# Mutations at the interface between an antibody Fv and TusB

A glutamate on a strand of the target, sulfurtransferase complex subunit TusB from Methanobacterium, meets both chains of the starting antibody Fv, pairing with a VH arginine and lying against a VL leucine and tryptophan. All structures here are predicted, and every effect comes from a calculation on the modelled interface, not from measurement.

Target sequence: MNIAFLVTKTPQEVSFKNFVQILKLYSDEHQIHLYLIGNGVYASVPGHDYTSLIAQDGTNLRISAFSGDLKARSISSSRMISSVEIFDNYDELVVDLMEKTDQVFSF

Starting design: VH: EVQLVESGGGLVQPDGSLRLSCAVSGYTFTSYDRMNWIRQTPGKGLEWVASVNIEGWAQYNPSVKGRITISRDGSKNTFYLQMNSLRAEDTAVYYCAKRKSRLTKPRFDVWGQGTLVTVSS VL: DIQLTQSPSSLSASVGDRVTITCRASKSLIGKKYSDLNWYQQKPGRAPKLLIYAASTLQSGVPSRFSGSGSGTHFTLTISSLQPEDFATYYCQQDWRLPWTFGQGTKVEIK

Modelled complex:
Amino acid sequence: MNIAFLVTKTPQEVSFKNFVQILKLYSDEHQIHLYLIGNGVYASVPGHDYTSLIAQDGTNLRISAFSGDLKARSISSSRMISSVEIFDNYDELVVDLMEKTDQVFSF
Amino acid sequence: EVQLVESGGGLVQPDGSLRLSCAVSGYTFTSYDRMNWIRQTPGKGLEWVASVNIEGWAQYNPSVKGRITISRDGSKNTFYLQMNSLRAEDTAVYYCAKRKSRLTKPRFDVWGQGTLVTVSS
Amino acid sequence: DIQLTQSPSSLSASVGDRVTITCRASKSLIGKKYSDLNWYQQKPGRAPKLLIYAASTLQSGVPSRFSGSGSGTHFTLTISSLQPEDFATYYCQQDWRLPWTFGQGTKVEIK
């Protein structure tokens, strides 16, 4: 299946830890698209407990962060983990969910 | 009719610098567009180098990070590729290419004709 | 990185022949409705030209003799009746995950 995770919380919040636990349940058998929006965009910056999970190149994990939320938090692209894609419009997220995604989880 | 025209290629010495330009006509970029640079060599084929949106948000292939900067001018009609610390492996034809966002099924739908960069002593 | 491997690397064919080119991805590109796998044609001294996107969608202005199919890790470009202007190099490209990558190309030559 193609599963989307909408992540709005920082890596330091309990909801993020819960997201990681659910992610690990699905990541071996499914294609995962992780959308970092709102405060979730902080996960795109290295130095948190889950940096290696985000940076892992050989996984079934695709990761996107919204440029508007990055800008609002002064997170420049040079500070980001290189495997995190930047997307520029929420409409792109909506289309991906409708056309490419079988199941959605929100945290 | 959308046209992309690259310029600024040429011969440069190792460790030199070069700035490529991509002039856009017939189209005004929106928040749904990104400009990209893609290079081509006989040995490595086609390689995506960098992208930038109209607000200056850039992303880079890890292979070129730290040496190459993509940008645009304030008029939104010209995009640039600044290349520093050039090496022999940077020798390629460089294309600018417009990419459609995921909103309309992503693809590189318009390409320039390319500009040749040769790095040799 | 997602590696794309095309086969064959080159082929010789006559006008009117049916030509099939394959592209294999090192990771699955499965989408719910389509896969982000594109095909380009490149003639010597020219830039690539988009033929097919989303695995099977024909770009506007491209002749209907071109078609694309496949999903997951296996994709095919087919030219149903080769024309003189179709002698070129063909590339697949994935738009699924950064960095976006291209196949090594398949050169189609006149027999």

Numbering runs sequentially along each chain, without an antibody scheme. Binder residues carry the prefix VH or VL; unprefixed residues, such as that glutamate, Glu85, are the target's. Each candidate is built on and compared with the working design, the best so far.

## 1. VH Leu103Asp

VH Leu103Asp is disfavored by the calculation. The CDR-H3 leucine rests against Asp91 and Val95 on a target helix, whereas aspartate finds no lasting partner, although VH Thr104 now reaches Val95. A carboxylate probably suits neither the nonpolar valine nor the acidic Asp91 and Glu92.

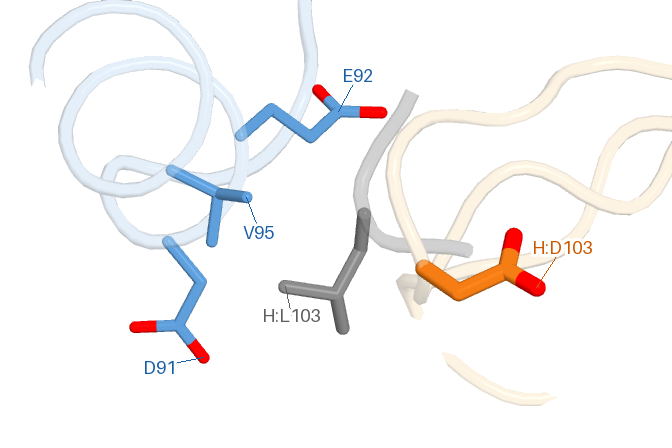
VH Leu103Asp, with the old side chain gray, the new one orange, and target Asp91, Glu92 and Val95 blue. These views use one predicted model apiece and draw its polar contacts as dashes; the discussion ignores those that don't recur across predictions.

## 2. VH Ser101Ala + VL Asp36Asn

The calculation disfavors VH Ser101Ala + VL Asp36Asn. In CDR-H3, alanine only grazes Glu92, which serine lies against. In CDR-L1, the neutral amide gives up the salt bridge to Lys100. VH Arg99 also replaces VH Arg102 in pairing with Glu85. The missing charge may matter, but neither mutation is tested alone.

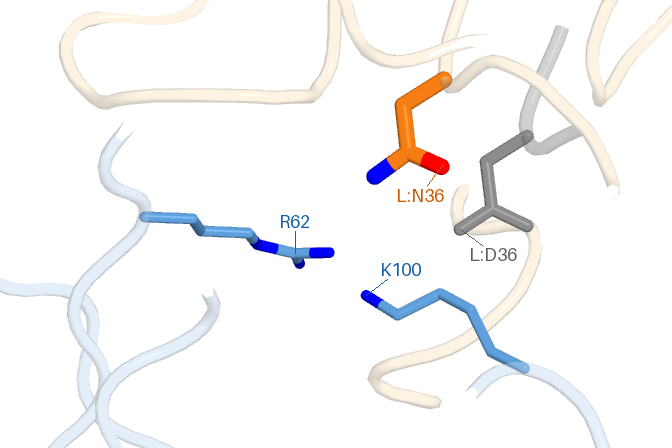
VL Asp36Asn with target Arg62 and Lys100.

## 3. VH Ser101Tyr + VH Arg102Lys

VH Ser101Tyr + VH Arg102Lys is disfavored. Tyrosine maintains contact with Glu92, but lysine loses the arginine's salt bridges to Glu85 and Asp96, and VH Leu103 leaves the helix. Positive charge alone may not replace the reach and hydrogen bonding of arginine, though the bulky tyrosine could also displace the loop.

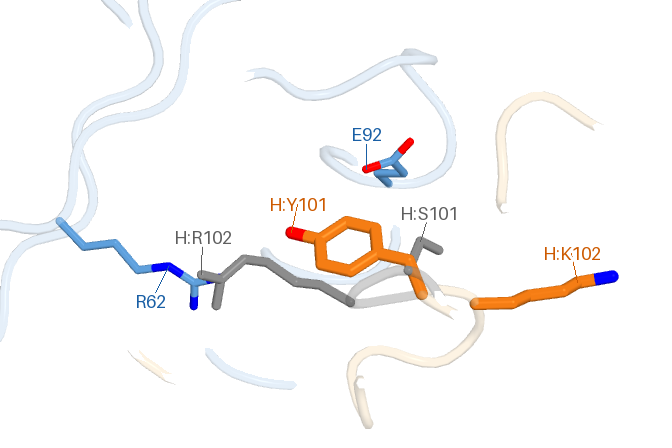
VH Ser101Tyr + VH Arg102Lys with target Arg62 and Glu92, the old binder overlaid on the new pose.

## 4. VL Tyr34Arg

VL Tyr34Arg is disfavored relative to the working design. The CDR-L1 tyrosine hydrogen-bonds to Glu99 and lies across Glu99 and Lys100; arginine holds no stable contact. The ring presumably fits this mixed-charge surface better than a flexible cation, which Lys100 could repel.

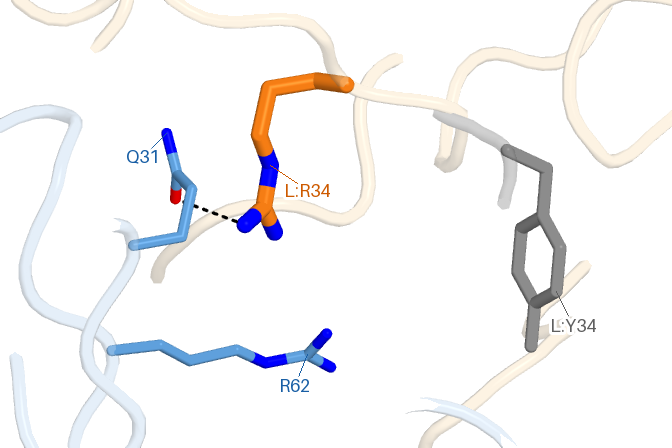
VL Tyr34Arg with target Gln31 and Arg62, the old binder overlaid on the new pose.

## 5. VH Tyr32Lys + VH Pro106Gly

The calculation disfavors VH Tyr32Lys + VH Pro106Gly. The CDR-H1 tyrosine leans on Asn89 and hydrogen-bonds to Asp91, while lysine merely brushes Asn89 and Glu92 despite its complementary charge. Neither residue at VH 106 engages the target, so any effect there is probably indirect, perhaps through a looser CDR-H3.

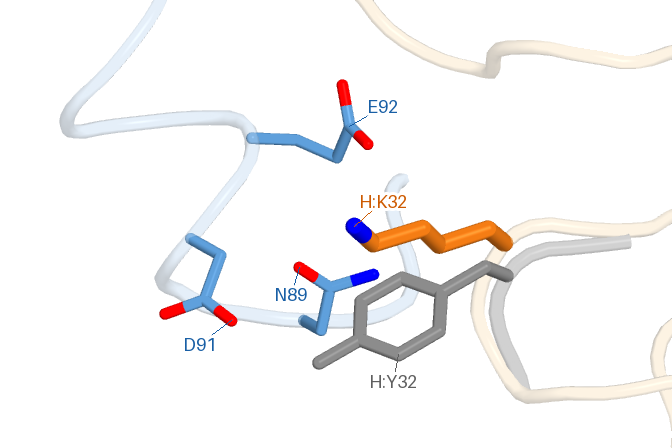
VH Tyr32Lys with target Asn89, Asp91 and Glu92.

## 6. VH Arg34Lys + VH Trp57Leu

VH Arg34Lys + VH Trp57Leu is favored and becomes the working design. In CDR-H1, lysine trades a salt bridge with Asp88 for a hydrogen bond to the Ile86 backbone. In CDR-H2, tryptophan spreads over Ser67, Leu70, Lys71 and Ile75 through Ser77, whereas leucine sits compactly against Ser67 and Ile86. A closer fit around Ile86 may outweigh the lost surface, but the credit cannot be divided.

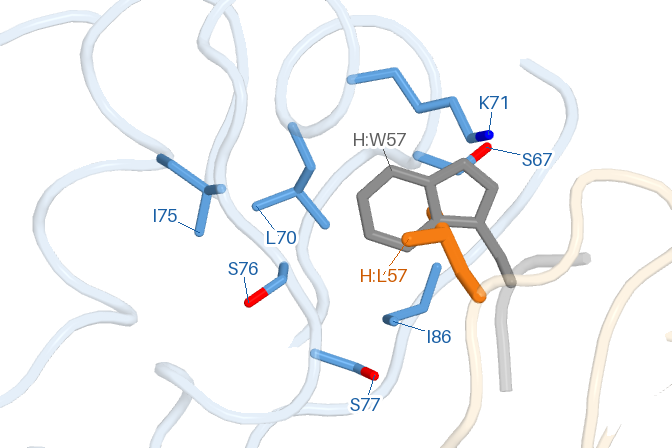
VH Trp57Leu with target Ser67, Leu70, Lys71 and Ile86.

## 7. VH Leu103Val

The calculation favors VH Leu103Val, which is carried forward. Valine keeps the contact with Asp91 and exchanges Val95 for Glu92, while VL Tyr34 settles against Glu99. A short, branched, nonpolar side chain plausibly fits the carbon portions of these acidic residues without the repulsion expected for aspartate.

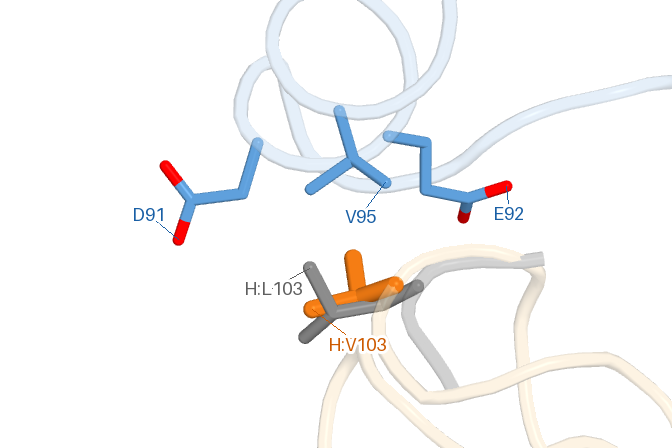
VH Leu103Val with target Asp91, Glu92 and Val95.

## 8. VH Ser31Asn + VL Ile30Lys

VH Ser31Asn + VL Ile30Lys is favored, and both mutations join the working design. The CDR-H1 asparagine stays against Asp88 and bonds to Asn89 through its backbone, where serine uses its side chain. In CDR-L1, isoleucine's glancing contacts with Asn2 and Gln31 become hydrogen bonds from the lysine backbone, and VL Ser28 and VL Lys32 gain bonds to Gln31 and Lys100, respectively. Better loop seating may explain the joint gain.

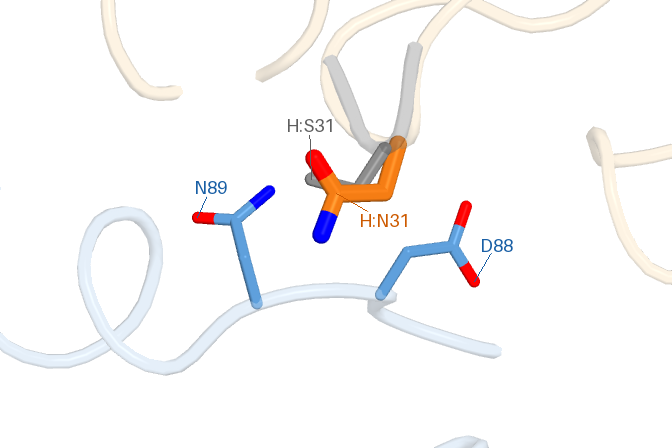
VH Ser31Asn with target Asp88 and Asn89.

## 9. VH Ser101Arg + VH Val103Ser

VH Ser101Arg + VH Val103Ser is strongly disfavored. Arginine replaces simple contact at Glu92 with salt bridges to Glu92 and Asp96, but approaches the positive Arg62 and Lys100. Serine loses valine's fit against Asp91 and Glu92, and VH Arg102 parts from Glu85. Crowded charges and poorer packing probably outweigh the new ion pairs.

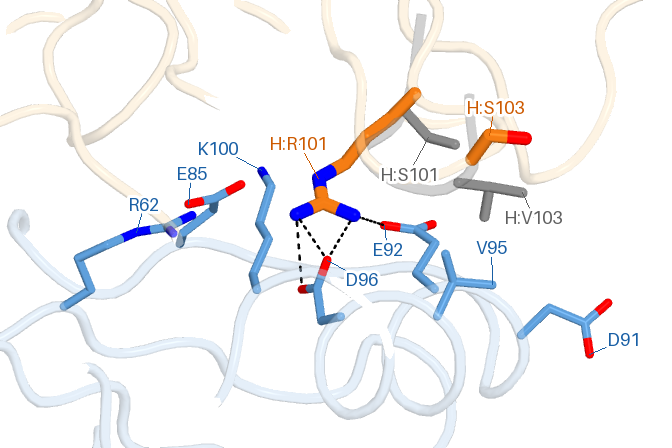
VH Ser101Arg + VH Val103Ser with target Arg62, Glu92, Asp96 and Lys100.

## 10. VH Asn31Ser + VH Leu57Tyr

The calculation is essentially indifferent to VH Asn31Ser + VH Leu57Tyr, so the working design stands. Serine adds a side-chain bond to Asn89 but leaves Asp88. Tyrosine gives up Ser67, keeps Ile86, covers Leu70, Lys71, Ser76 and Ser77, and bonds to the Lys71 and Ile75 backbones. Either this broader footprint adds little or the mutations offset each other.

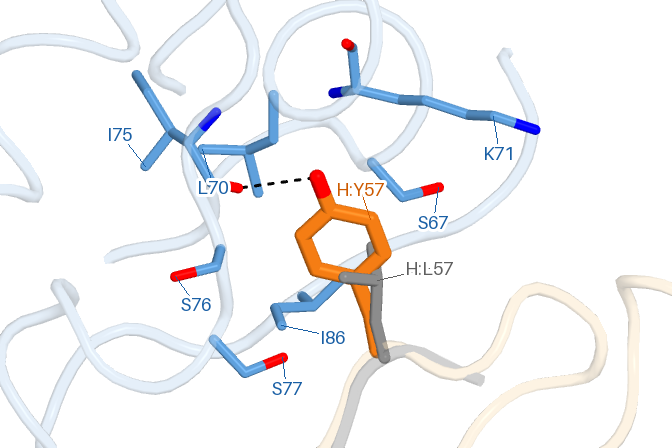
VH Leu57Tyr with target Leu70, Lys71, Ile75 and Ile86.

## 11. VH Leu57Trp + VH Arg102Leu

VH Leu57Trp + VH Arg102Leu is disfavored by a wide margin. Tryptophan recovers its broad CDR-H2 footprint while retaining Ile86. Leucine cannot form the arginine's salt bridge to Glu85 and only skims its largely charged surroundings, and VL Tyr34 loses contacts with Glu99 and Lys100. Removing the arginine is a plausible cause, though tryptophan may contribute.

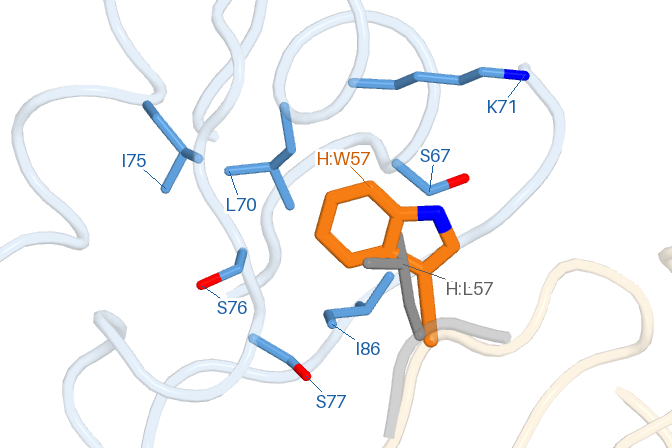
VH Leu57Trp with target Ser67, Leu70, Lys71 and Ile86.

## 12. VL Lys30Asn

VL Lys30Asn is about neutral and is not retained. Its backbone still bonds to Gln31, though no longer to Asn2. The lysine's charge thus appears dispensable, as expected for a position that meets the target through its main chain.

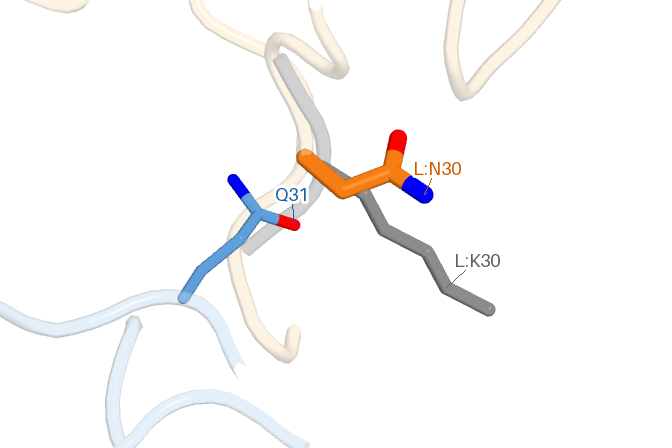
VL Lys30Asn with target Gln31.

## 13. VH Tyr32Glu + VL Leu98Glu

The calculation disfavors VH Tyr32Glu + VL Leu98Glu. The VH glutamate loses tyrosine's hold on Asp91 and scarcely reaches Asn89. The VL glutamate, in CDR-L3, lies against Glu85 as leucine does and adds a backbone hydrogen bond, but brings like charges together; the VH Arg102 salt bridge also disappears. Both acids seem poorly matched to this acidic surface.

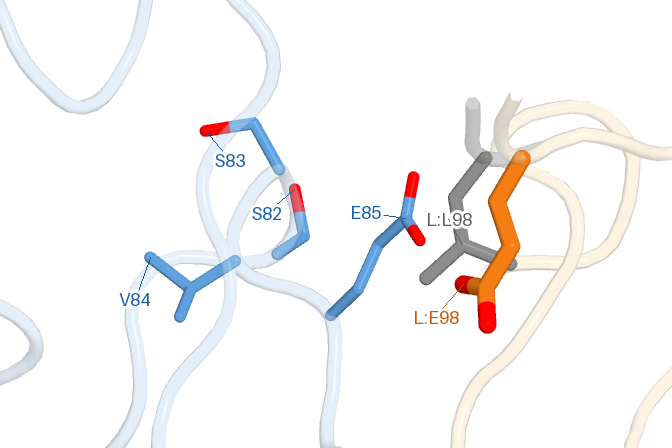
VL Leu98Glu with target Ser82, Ser83, Val84 and Glu85.

## 14. VH Leu57Tyr + VL Leu29Val

VH Leu57Tyr + VL Leu29Val is strongly disfavored. Tyrosine again reaches the Lys71 and Ile75 backbones. Valine loses only a marginal contact with Gln31, yet backbone bonds vanish from VL Asp1 to Asp57, VL Lys30 to Gln31 and VL Tyr34 to Lys100. Because candidate 10 tolerates the tyrosine, one inference is that VL Leu29 supports the shape of CDR-L1.

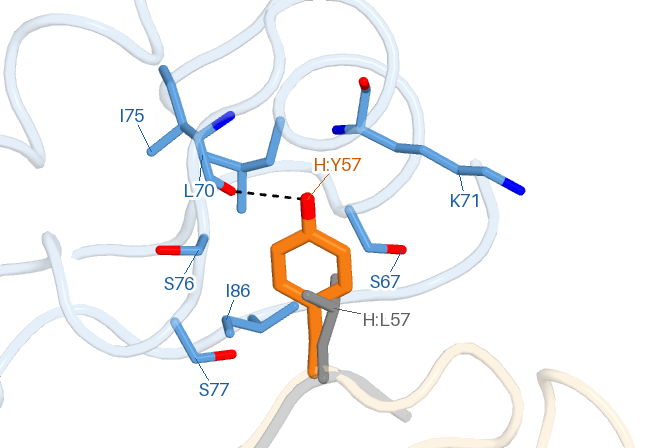
VH Leu57Tyr with target Lys71, Ile75, Ser77 and Ile86.

## 15. VH Tyr32Ile + VH Arg102Tyr

The calculation heavily disfavors VH Tyr32Ile + VH Arg102Tyr. Isoleucine has no hydroxyl to offer Asp91 and only grazes Asn89. The new CDR-H3 tyrosine bonds to Arg62 and touches Glu92, but cannot pair with Glu85 as arginine does. Relief of repulsion near Arg62 apparently fails to offset these losses.

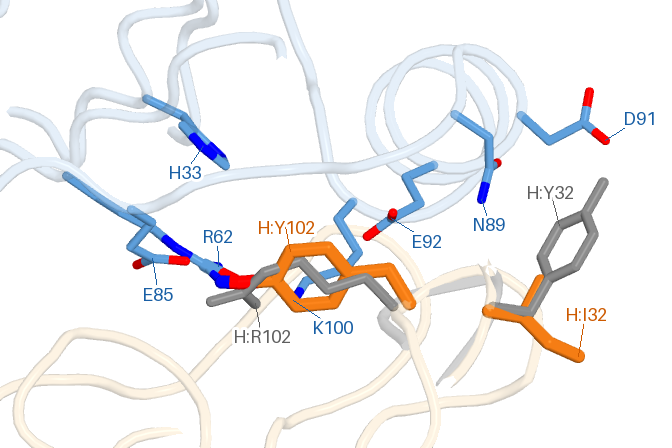
VH Tyr32Ile + VH Arg102Tyr with target Arg62, Glu85, Asn89 and Asp91.

## 16. VH Leu57Tyr + VL Trp96Phe

VH Leu57Tyr + VL Trp96Phe is disfavored. Tyrosine again widens the CDR-H2 footprint. In CDR-L3, phenylalanine retains contact with Gln31 and the backbone bond to Arg62, but no longer covers Asn60, Leu61 and Arg62 as tryptophan does. VL Ser28 also releases Gln31. Given candidate 10, the smaller ring is the likelier cause, although it is not isolated.

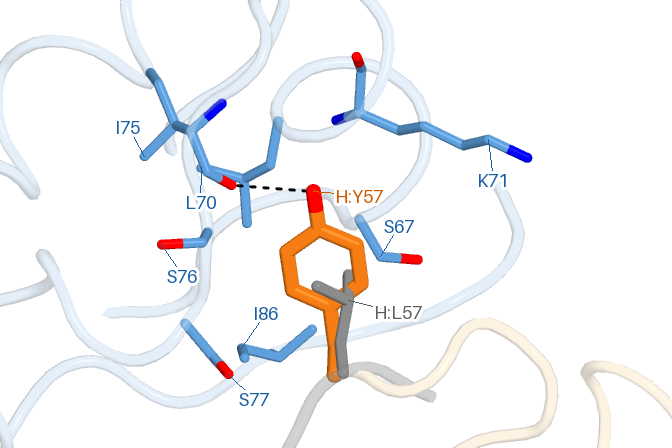
VH Leu57Tyr with target Ser67, Lys71, Ile75 and Ile86.

## 17. VL Lys30Gln

VL Lys30Gln is neither clearly favored nor disfavored, and lysine stays. Glutamine preserves the backbone bonds to Asn2 and Gln31, again suggesting that main-chain placement matters more here than charge.

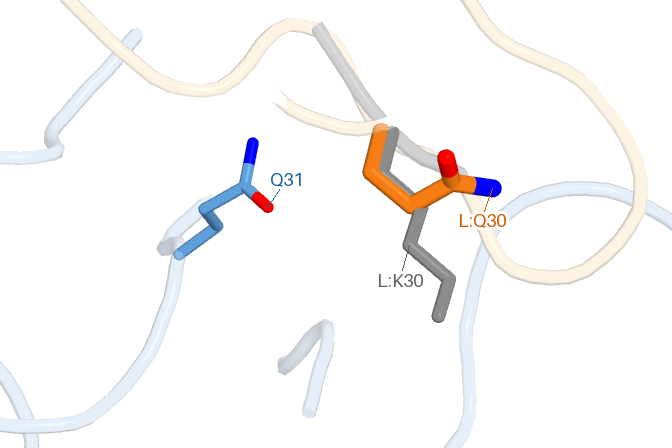
VL Lys30Gln with target Gln31.

## The final design and what the target prefers

The best design is candidate 8, which carries VH Ser31Asn + VH Arg34Lys + VH Trp57Leu + VH Leu103Val + VL Ile30Lys. It is strongly favored over the start, and its interface is predicted with confidence.

Final sequence: VH: EVQLVESGGGLVQPDGSLRLSCAVSGYTFTNYDKMNWIRQTPGKGLEWVASVNIEGLAQYNPSVKGRITISRDGSKNTFYLQMNSLRAEDTAVYYCAKRKSRVTKPRFDVWGQGTLVTVSS VL: DIQLTQSPSSLSASVGDRVTITCRASKSLKGKKYSDLNWYQQKPGRAPKLLIYAASTLQSGVPSRFSGSGSGTHFTLTISSLQPEDFATYYCQQDWRLPWTFGQGTKVEIK

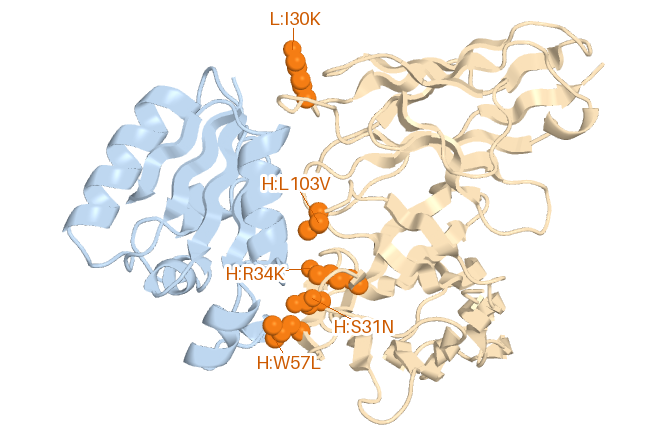
The final complex, with the target pale blue, the binder pale orange and side chains that differ from the start as orange spheres.

Along the acidic stretch from Glu85 to Glu92, the predictions favor arginine at VH 102 to pair with Glu85, tyrosine at VH 32 to bond with Asp91, and a compact nonpolar valine at VH 103 near serine at VH 101. Around Ile86, they favor lysine at VH 34 together with leucine at VH 57. In VL, they favor tyrosine at 34 against Glu99 and Lys100, aspartate at 36 for Arg62 and Lys100, and tryptophan at 96 across Asn60 to Arg62. VL 30 accepts lysine, asparagine or glutamine. Only VH 103, VL 30 and VL 34 are varied alone, so the other preferences are less certain.

The predictions argue against adding acids at VH 32, VH 103 or VL 98, crowding more positive charge near Arg62 and Lys100, or shortening VL Leu29. Enlarging VH 57 brings no predicted gain in any combination tried, even though it covers more of the target.